The target was a nucleotidyltransferase family protein from Methylobacter sp.

Target sequence: MSTSNNYQLSGLLKKQAKARQQRALSLANQAMAMMREKGIDVRLFGSILTNDFKSHSDVDFLIISCPDEWRYTIESYIESIMLDIPFDVAYLDELPPEYKERLNINIQG

Starting minibinder: PAALRSFRIELRDENGEILVTFRLKRDSYRPLKIEYRGRKYEVRREGDELEVYEVFVENGKVVEERLLFTYPASSERPEVVRVNGLEIRISPLR

In silico complex, binder last:
């Protein structure tokens, strides 16, 4: 989005939000690499993939499939990687069908 | 207030040391999955309540569950569930 008409303060805040989003993506990619090394099929979804990722927004992970041995422990490993960036986890096989349809427009692998 | 809200789910051991802290989002419905000392738990949002279960899993599927605690989603008060040396603390979060 071009911001040629932004005030200086507004422009600074947009820069800070963009920087936070880039950091969150970097940490999320590390978390996904860890999950994929364990055989977990995972994607990002939600506001992290949009221009609406705000300073208080979570990174949302969608787990497509997960080996049984990791299902109840993986969220602690994610927490250790994400540092101060809040996150949430959804499991595809536990979502209502109508919710799966609404999520498809914001999924990135 | 009956509005949906986010919650902090804090796990502590028997000595009160924080093991991990999770956030359950106000607009998302999904179970939080926890394992401690070989036993498995889920925190689920069910309507206007959070429910804490111990779950028993075989071949990747929950085959039995035991409700441990129900927390009204409108509550302003932190609540604690203690089970098998684990403390599960639920508190509202903005």
């Amino acid at each position: 989005m071009s911001t040629s008409n932004n005030y200086q303060l507004s422009g600074l805040l947009k820069k800070q939000a963009k920087a936070r989003q880039q950091r969150a993506l970097s940490l999320a990619n590390q978390a996904m690499a860890m999950m994929r090394e364990k055989g977990i099929d995972v994607r990002l979804f939600g506001s992290i993939l949009t221009n609406d990722f705000k300073s208080h927004s979570d990174v949302d992970f969608l787990i497509i499939s997960c080996p049984d041995e990791w299902r109840y422990t993986i969220e602690s490993y994610i927490e250790s990687i994400m540092l101060d960036i809040p996150f949430d986890v959804a499991y595809l096989d536990e979502l209502p069908p109508e919710y799966k349809e609404r999520l498809n427009i914001n999924i990135q692998g | 207030p009956a509005a949906l809200r986010s919650f902090r789910i804090e796990l502590r051991d028997e000595n009160g040391e924080i093991l991990v802290t999770f956030r359950l989002k106000r607009d998302s419905y999904r179970p939080l999955k926890i394992e401690y000392r070989g036993r498995k738990y889920e925190v689920r949002r069910e309507g206007d309540e959070l429910e804490v279960y111990e779950v028993f899993v075989e071949n990747g599927k929950v085959v039995e569950e035991r409700l441990l605690f129900t927390y009204p989603a409108s509550s302003e008060r932190p609540e604690v569930v203690r089970v098998n040396g684990l403390e599960i603390r639920i508190s509202p979060l903005r």

All structures and binding effects here were computed rather than measured, and they may be mistaken.

For the F22E/R30Q mutant, predicted affinity fell far below that of the starting design, which remained the incumbent. Binder F22 had rested against the target's helical E75 and S76, while loop residue R30 had formed salt bridges with target E75 and D88. The mutant could not be placed reliably, perhaps because an acid replaced the ring beside E75.

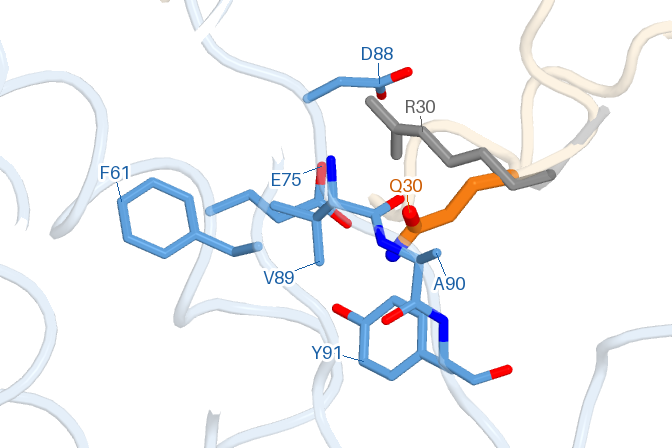
R30Q laid onto the earlier pose near target E75, D88 and V89, with the old side chain gray, the new one orange and target residues blue. Each close-up shows one of several predicted models, with close polar atoms joined by dashes; some don't hold up in repeat predictions, and the text doesn't count them.

The V20E/V55L form was predicted to grip the target much less tightly than the incumbent. Binder V20 had lain against target E79, and V55 against target Y72. No dependable pose emerged, though repulsion between the new glutamate and E79 was a plausible cause.

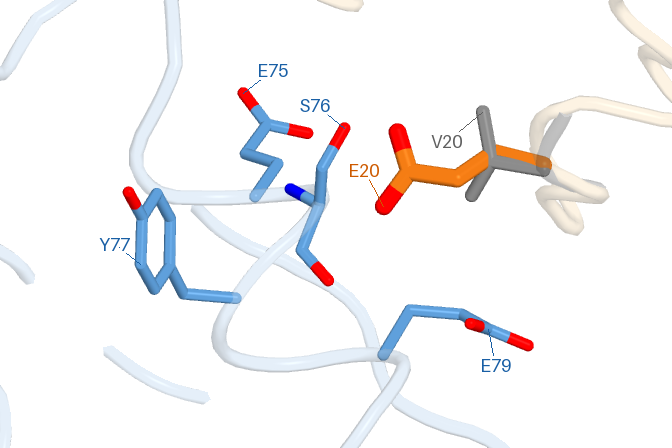
V20E laid onto the earlier pose near target S76 and E79.

With T21I/R23L/D27E/E35N, modelled binding came out about equal to the incumbent's, and the mutations were not kept. L23 traded a salt bridge with target D58 for nonpolar contact with target P86. I21 stayed marginal, and E27 had no steady partner. N35 retained the backbone hydrogen bond to target Y72, which needs no particular side chain.

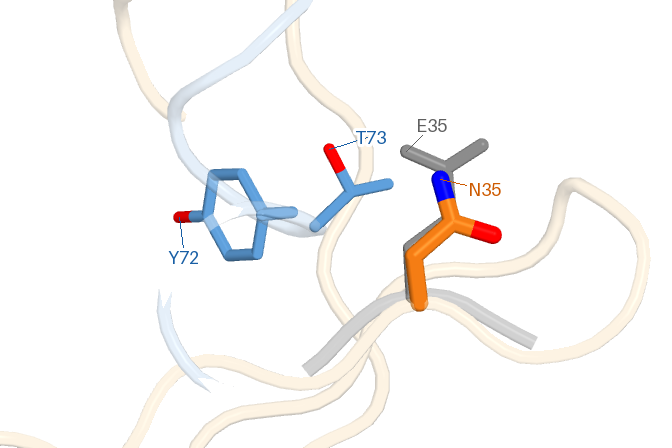
E35N beside target Y72 and T73.

The predicted grip of the V20F/R30K/P31V/E42A mutant loosened sharply. The mutations added bulk by target E79, shortened the basic side chain reaching target E75 and D88, removed a loop proline and took away E42's hydrogen bond to target Y72. Without a trustworthy pose, none could be singled out.

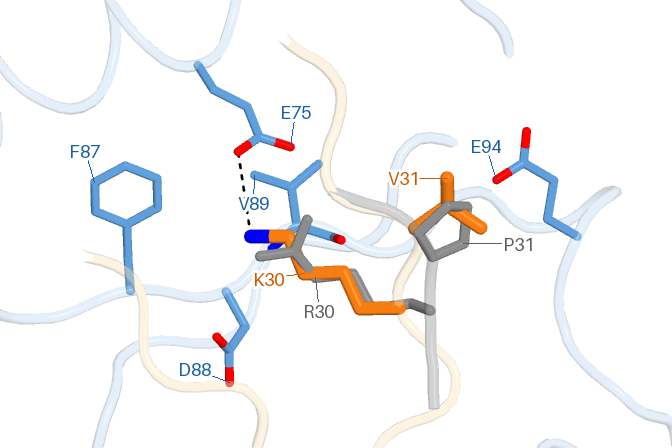
R30K and P31V near target E75, D88 and E94.

Given V20H/E35Q, the binder was expected to bind far better, and this mutant became the incumbent. Where valine had only leaned on target E79, H20 hydrogen-bonded to it and lay against target S76. Q35 met target Y72 and T73 just as glutamate had. Histidine's polar ring seemed the likelier source of the gain, although removing a negative charge near an acidic surface may also have helped.

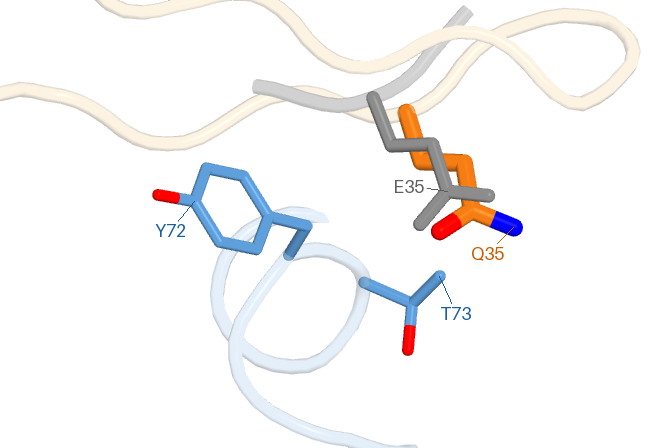
E35Q beside target Y72 and T73.

For the K25N/R30S mutant, computed affinity rose, and both mutations were carried forward. K25 gave up salt bridges to target D58, D60 and D88, leaving N25 hydrogen-bonded to D58. S30 exchanged arginine's links to target E75, D88 and V89 for hydrogen bonds to target E94 and the Y91 backbone, and binder L32 settled against E75. Short polar side chains apparently suited this loop, and its original salt bridges were dispensable.

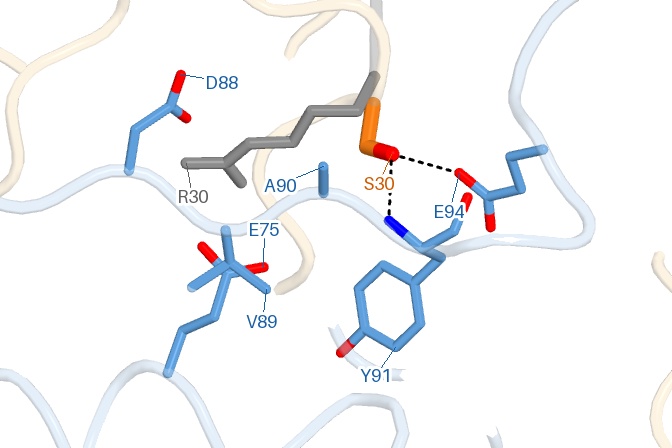
R30S among target E75, D88, Y91 and E94.

The F22N/N25S/Y29R/N59E form held the target far less tightly in the prediction. F22 had spread across target E75, S76, E79 and F87, whereas N22 only hydrogen-bonded to E75. R29 kept tyrosine's contact with target Y99 but lost L95, and binder K33 lost its backbone bond to E75. S25 and E59 changed little, so the missing aromatic surfaces were the likeliest explanation.

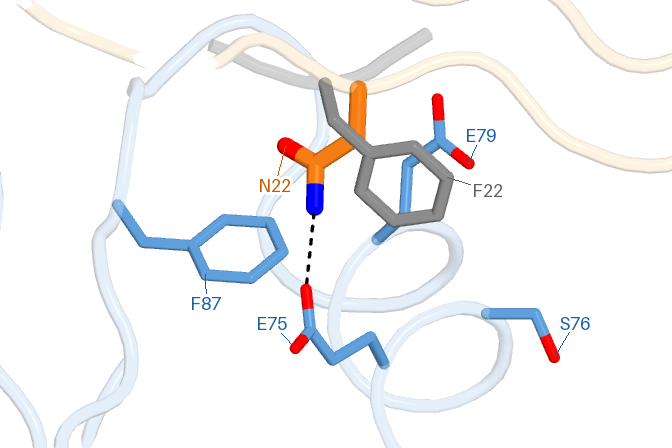
F22N near target E75, S76, E79 and F87.

With K33L/Y41W, predicted binding came out much weaker than the incumbent's, with no credible pose. Binder K33 had run along target R71, Y72 and Y91 and formed a salt bridge with target E94, which leucine cannot do. Y41 had only grazed Y72, making the lost charge the more obvious suspect.

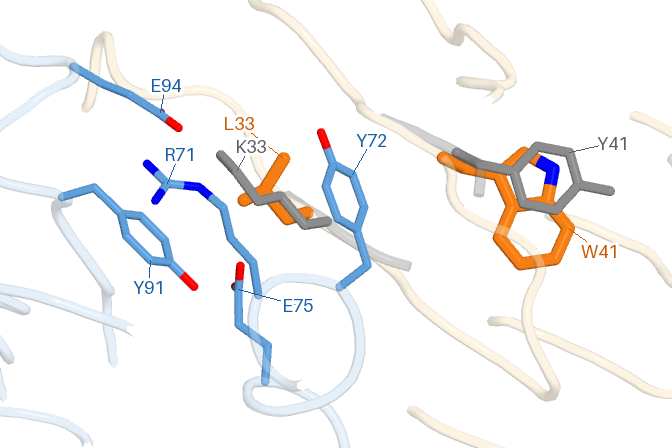
K33L and Y41W laid onto the earlier pose near target R71, Y72 and E94.

The modelled grip of the R23H/K33E/K40R/N59E mutant slackened greatly, and its position was unresolved. R23 had paired with target D58, K40 had lain on target Y72, and N59 had brushed target D68. Reversing the charge at 33 probably set an acid against target E94, though the other mutations could have contributed.

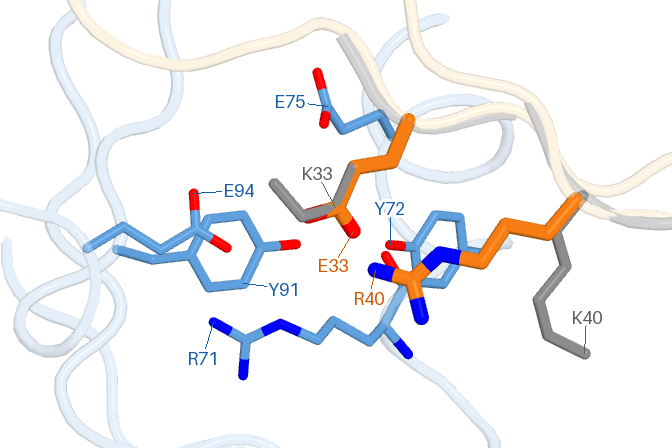
K33E and K40R laid onto the earlier pose near target Y72 and E94.

Given I34L/Q35A, the binder was expected to bind about as well as the incumbent, which stayed in place. L34 remained at the fringe of target Y72. A35 lost contact with target T73 but kept the backbone bond to Y72, suggesting that the main chain mattered most here.

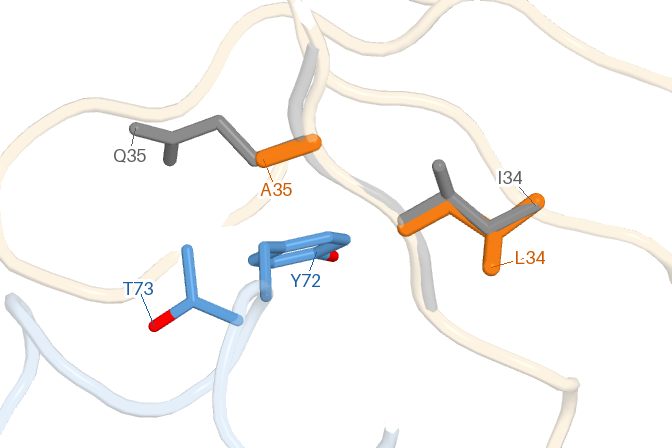
Q35A and I34L beside target Y72 and T73.

For the H20T/V57F mutant, predicted affinity dropped steeply. F57 still met target Y72, but T20 hardly reached target E79, losing histidine's hydrogen bond and its contact with target S76. Binder F22 also drew away from target E79 and F87, and L32 from E75. Threonine may have been too short, or the bulkier F57 may have shifted the sheet.

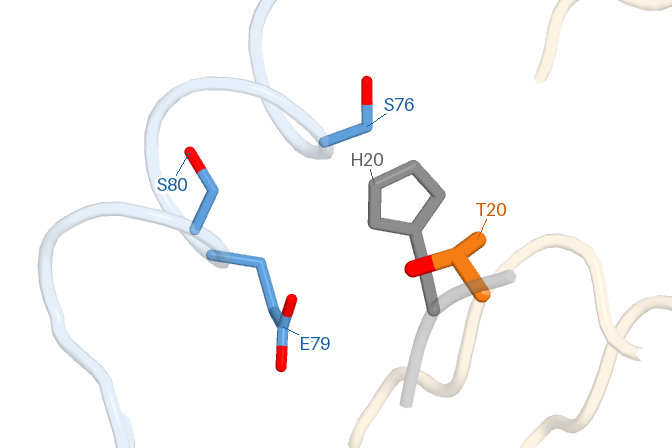
H20T near target S76, E79 and S80.

The S28N/Y29Q/S30N/G60K form was modelled as gripping far less tightly, and in a different pose. N28 and N30 left target D88, Y91 and E94 for E79, while Q29 lost tyrosine's hold on target L95 and Y99. Position 60 moved from target D68 to D88 and V89. The new polar contacts apparently did not make up for the original arrangement.

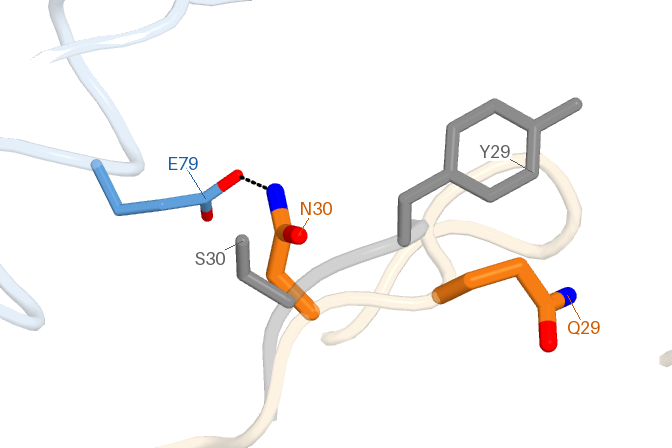
S30N and Y29Q near target E79, with the old binder laid onto the new pose.

With N25K/Y29W/K33E/Y41F, computed binding came out far weaker, and no pose was convincing. The mutations restored lysine near target D58, enlarged the ring by target L95 and Y99, and trimmed a peripheral tyrosine. K33E again put a negative charge where lysine had paired with target E94, a plausible but unisolated cause.

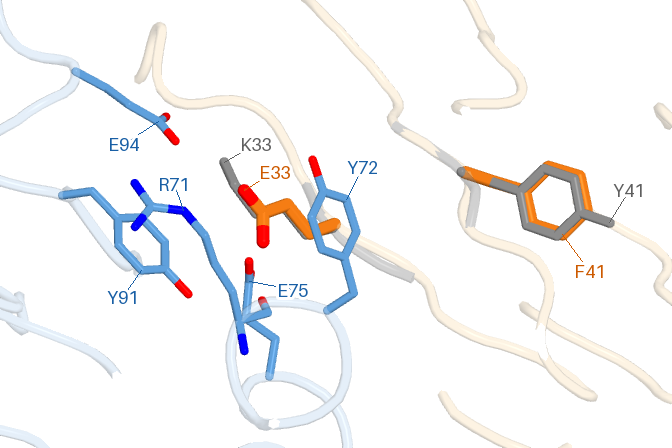
K33E and Y41F laid onto the earlier pose near target Y72, Y91 and E94.

The predicted grip of the S28R/K33R/I34V/Q35E mutant tightened, making it the incumbent. S28 had hydrogen-bonded to target D88, whereas R28 formed salt bridges with both D88 and E75, the acids once held by binder R30. R33 kept the bridge to target E94 and lost the contact with Y91, but no longer had lysine's close charge clash with target R71. V34 stayed marginal, and E35 restored the starting residue. The arginines probably supplied the gain, outweighing lost contacts with target P86 and F87.

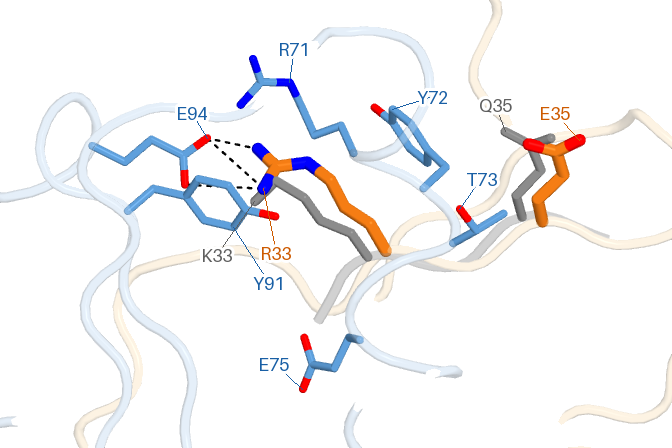
K33R and Q35E near target R71, Y72, T73 and E94.

Given F22I/R28T, the binder was expected to bind far worse. I22 only skimmed the target where phenylalanine had covered E75, S76 and E79. T28 could not replace the salt bridges to target E75 and D88, and binder L32 slipped off E75. New contacts from binder R23 to target H56 and D58 apparently did not compensate.

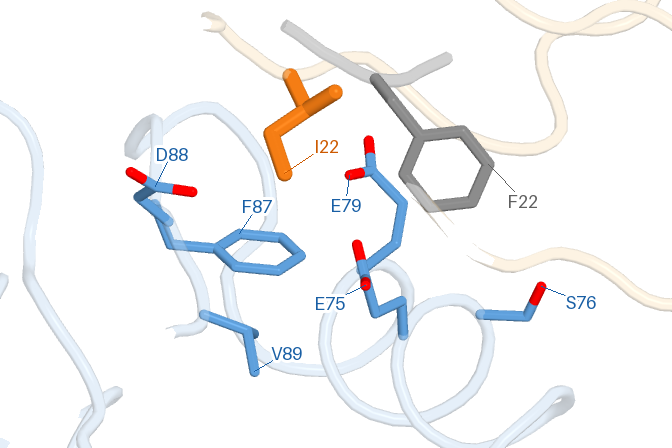
F22I near target E75, S76, E79 and F87.

For the L32A/R33K/V34I/E42K mutant, computed affinity fell a long way. A32 scarcely reached target E75. K42 lost glutamate's hydrogen bond and contact with target Y72, which binder V57 also left. K33 kept the bridge to target E94 but again crowded R71. Since K33 and I34 had served in earlier incumbents, L32A and E42K were the stronger suspects.

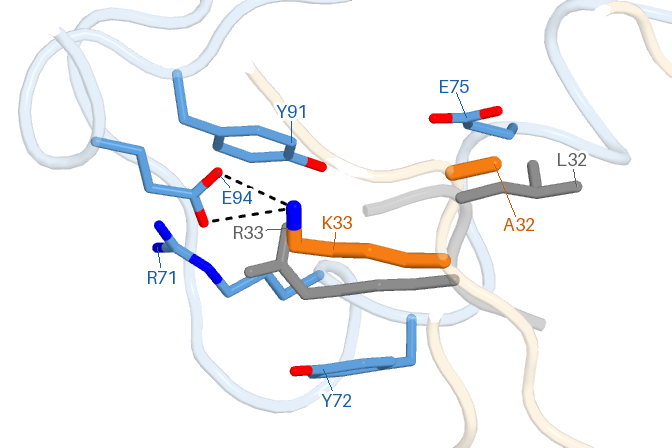
R33K and L32A near target R71, Y72, E75 and E94.

The best design overall was the incumbent carrying V20H, K25N, S28R, R30S, K33R and I34V. It was predicted to bind far better than the start, with a confidently modelled interface.

Final sequence: PAALRSFRIELRDENGEILHTFRLNRDRYSPLRVEYRGRKYEVRREGDELEVYEVFVENGKVVEERLLFTYPASSERPEVVRVNGLEIRISPLR

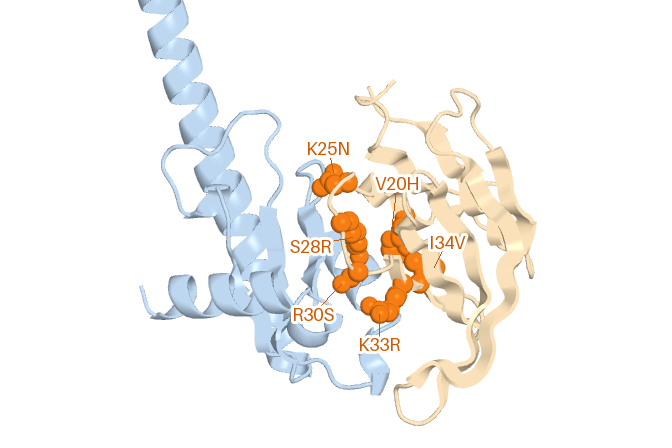
The final complex, with the target pale blue, the binder pale orange and side chains that differ from the start as orange spheres.

The predictions favored a binder that covered the target's helix around Y72 to E79 and offered hydrogen-bond donors or positive charges to the surrounding acids. Along that helix, they favored histidine at binder position 20 for target E79, phenylalanine at 22 and leucine at 32 against target E75. Target Y72 was held by the backbone of binder 35, where several side chains were tolerated, and by K40, E42, V55 and V57. In the binder's loop, the preferred set was asparagine at 25 for target D58, arginine at 28 for E75 and D88, tyrosine at 29 for L95, P96 and Y99, and serine at 30 for E94. Position 33 did best with a long basic side chain reaching target E94.

The predictions argued against acids at binder 20, 22 or 33, losing the rings at 22 or 29, and stripping side chains from around target E75 and Y72. Every mutant combined several mutations, so these preferences for individual positions remained inferences.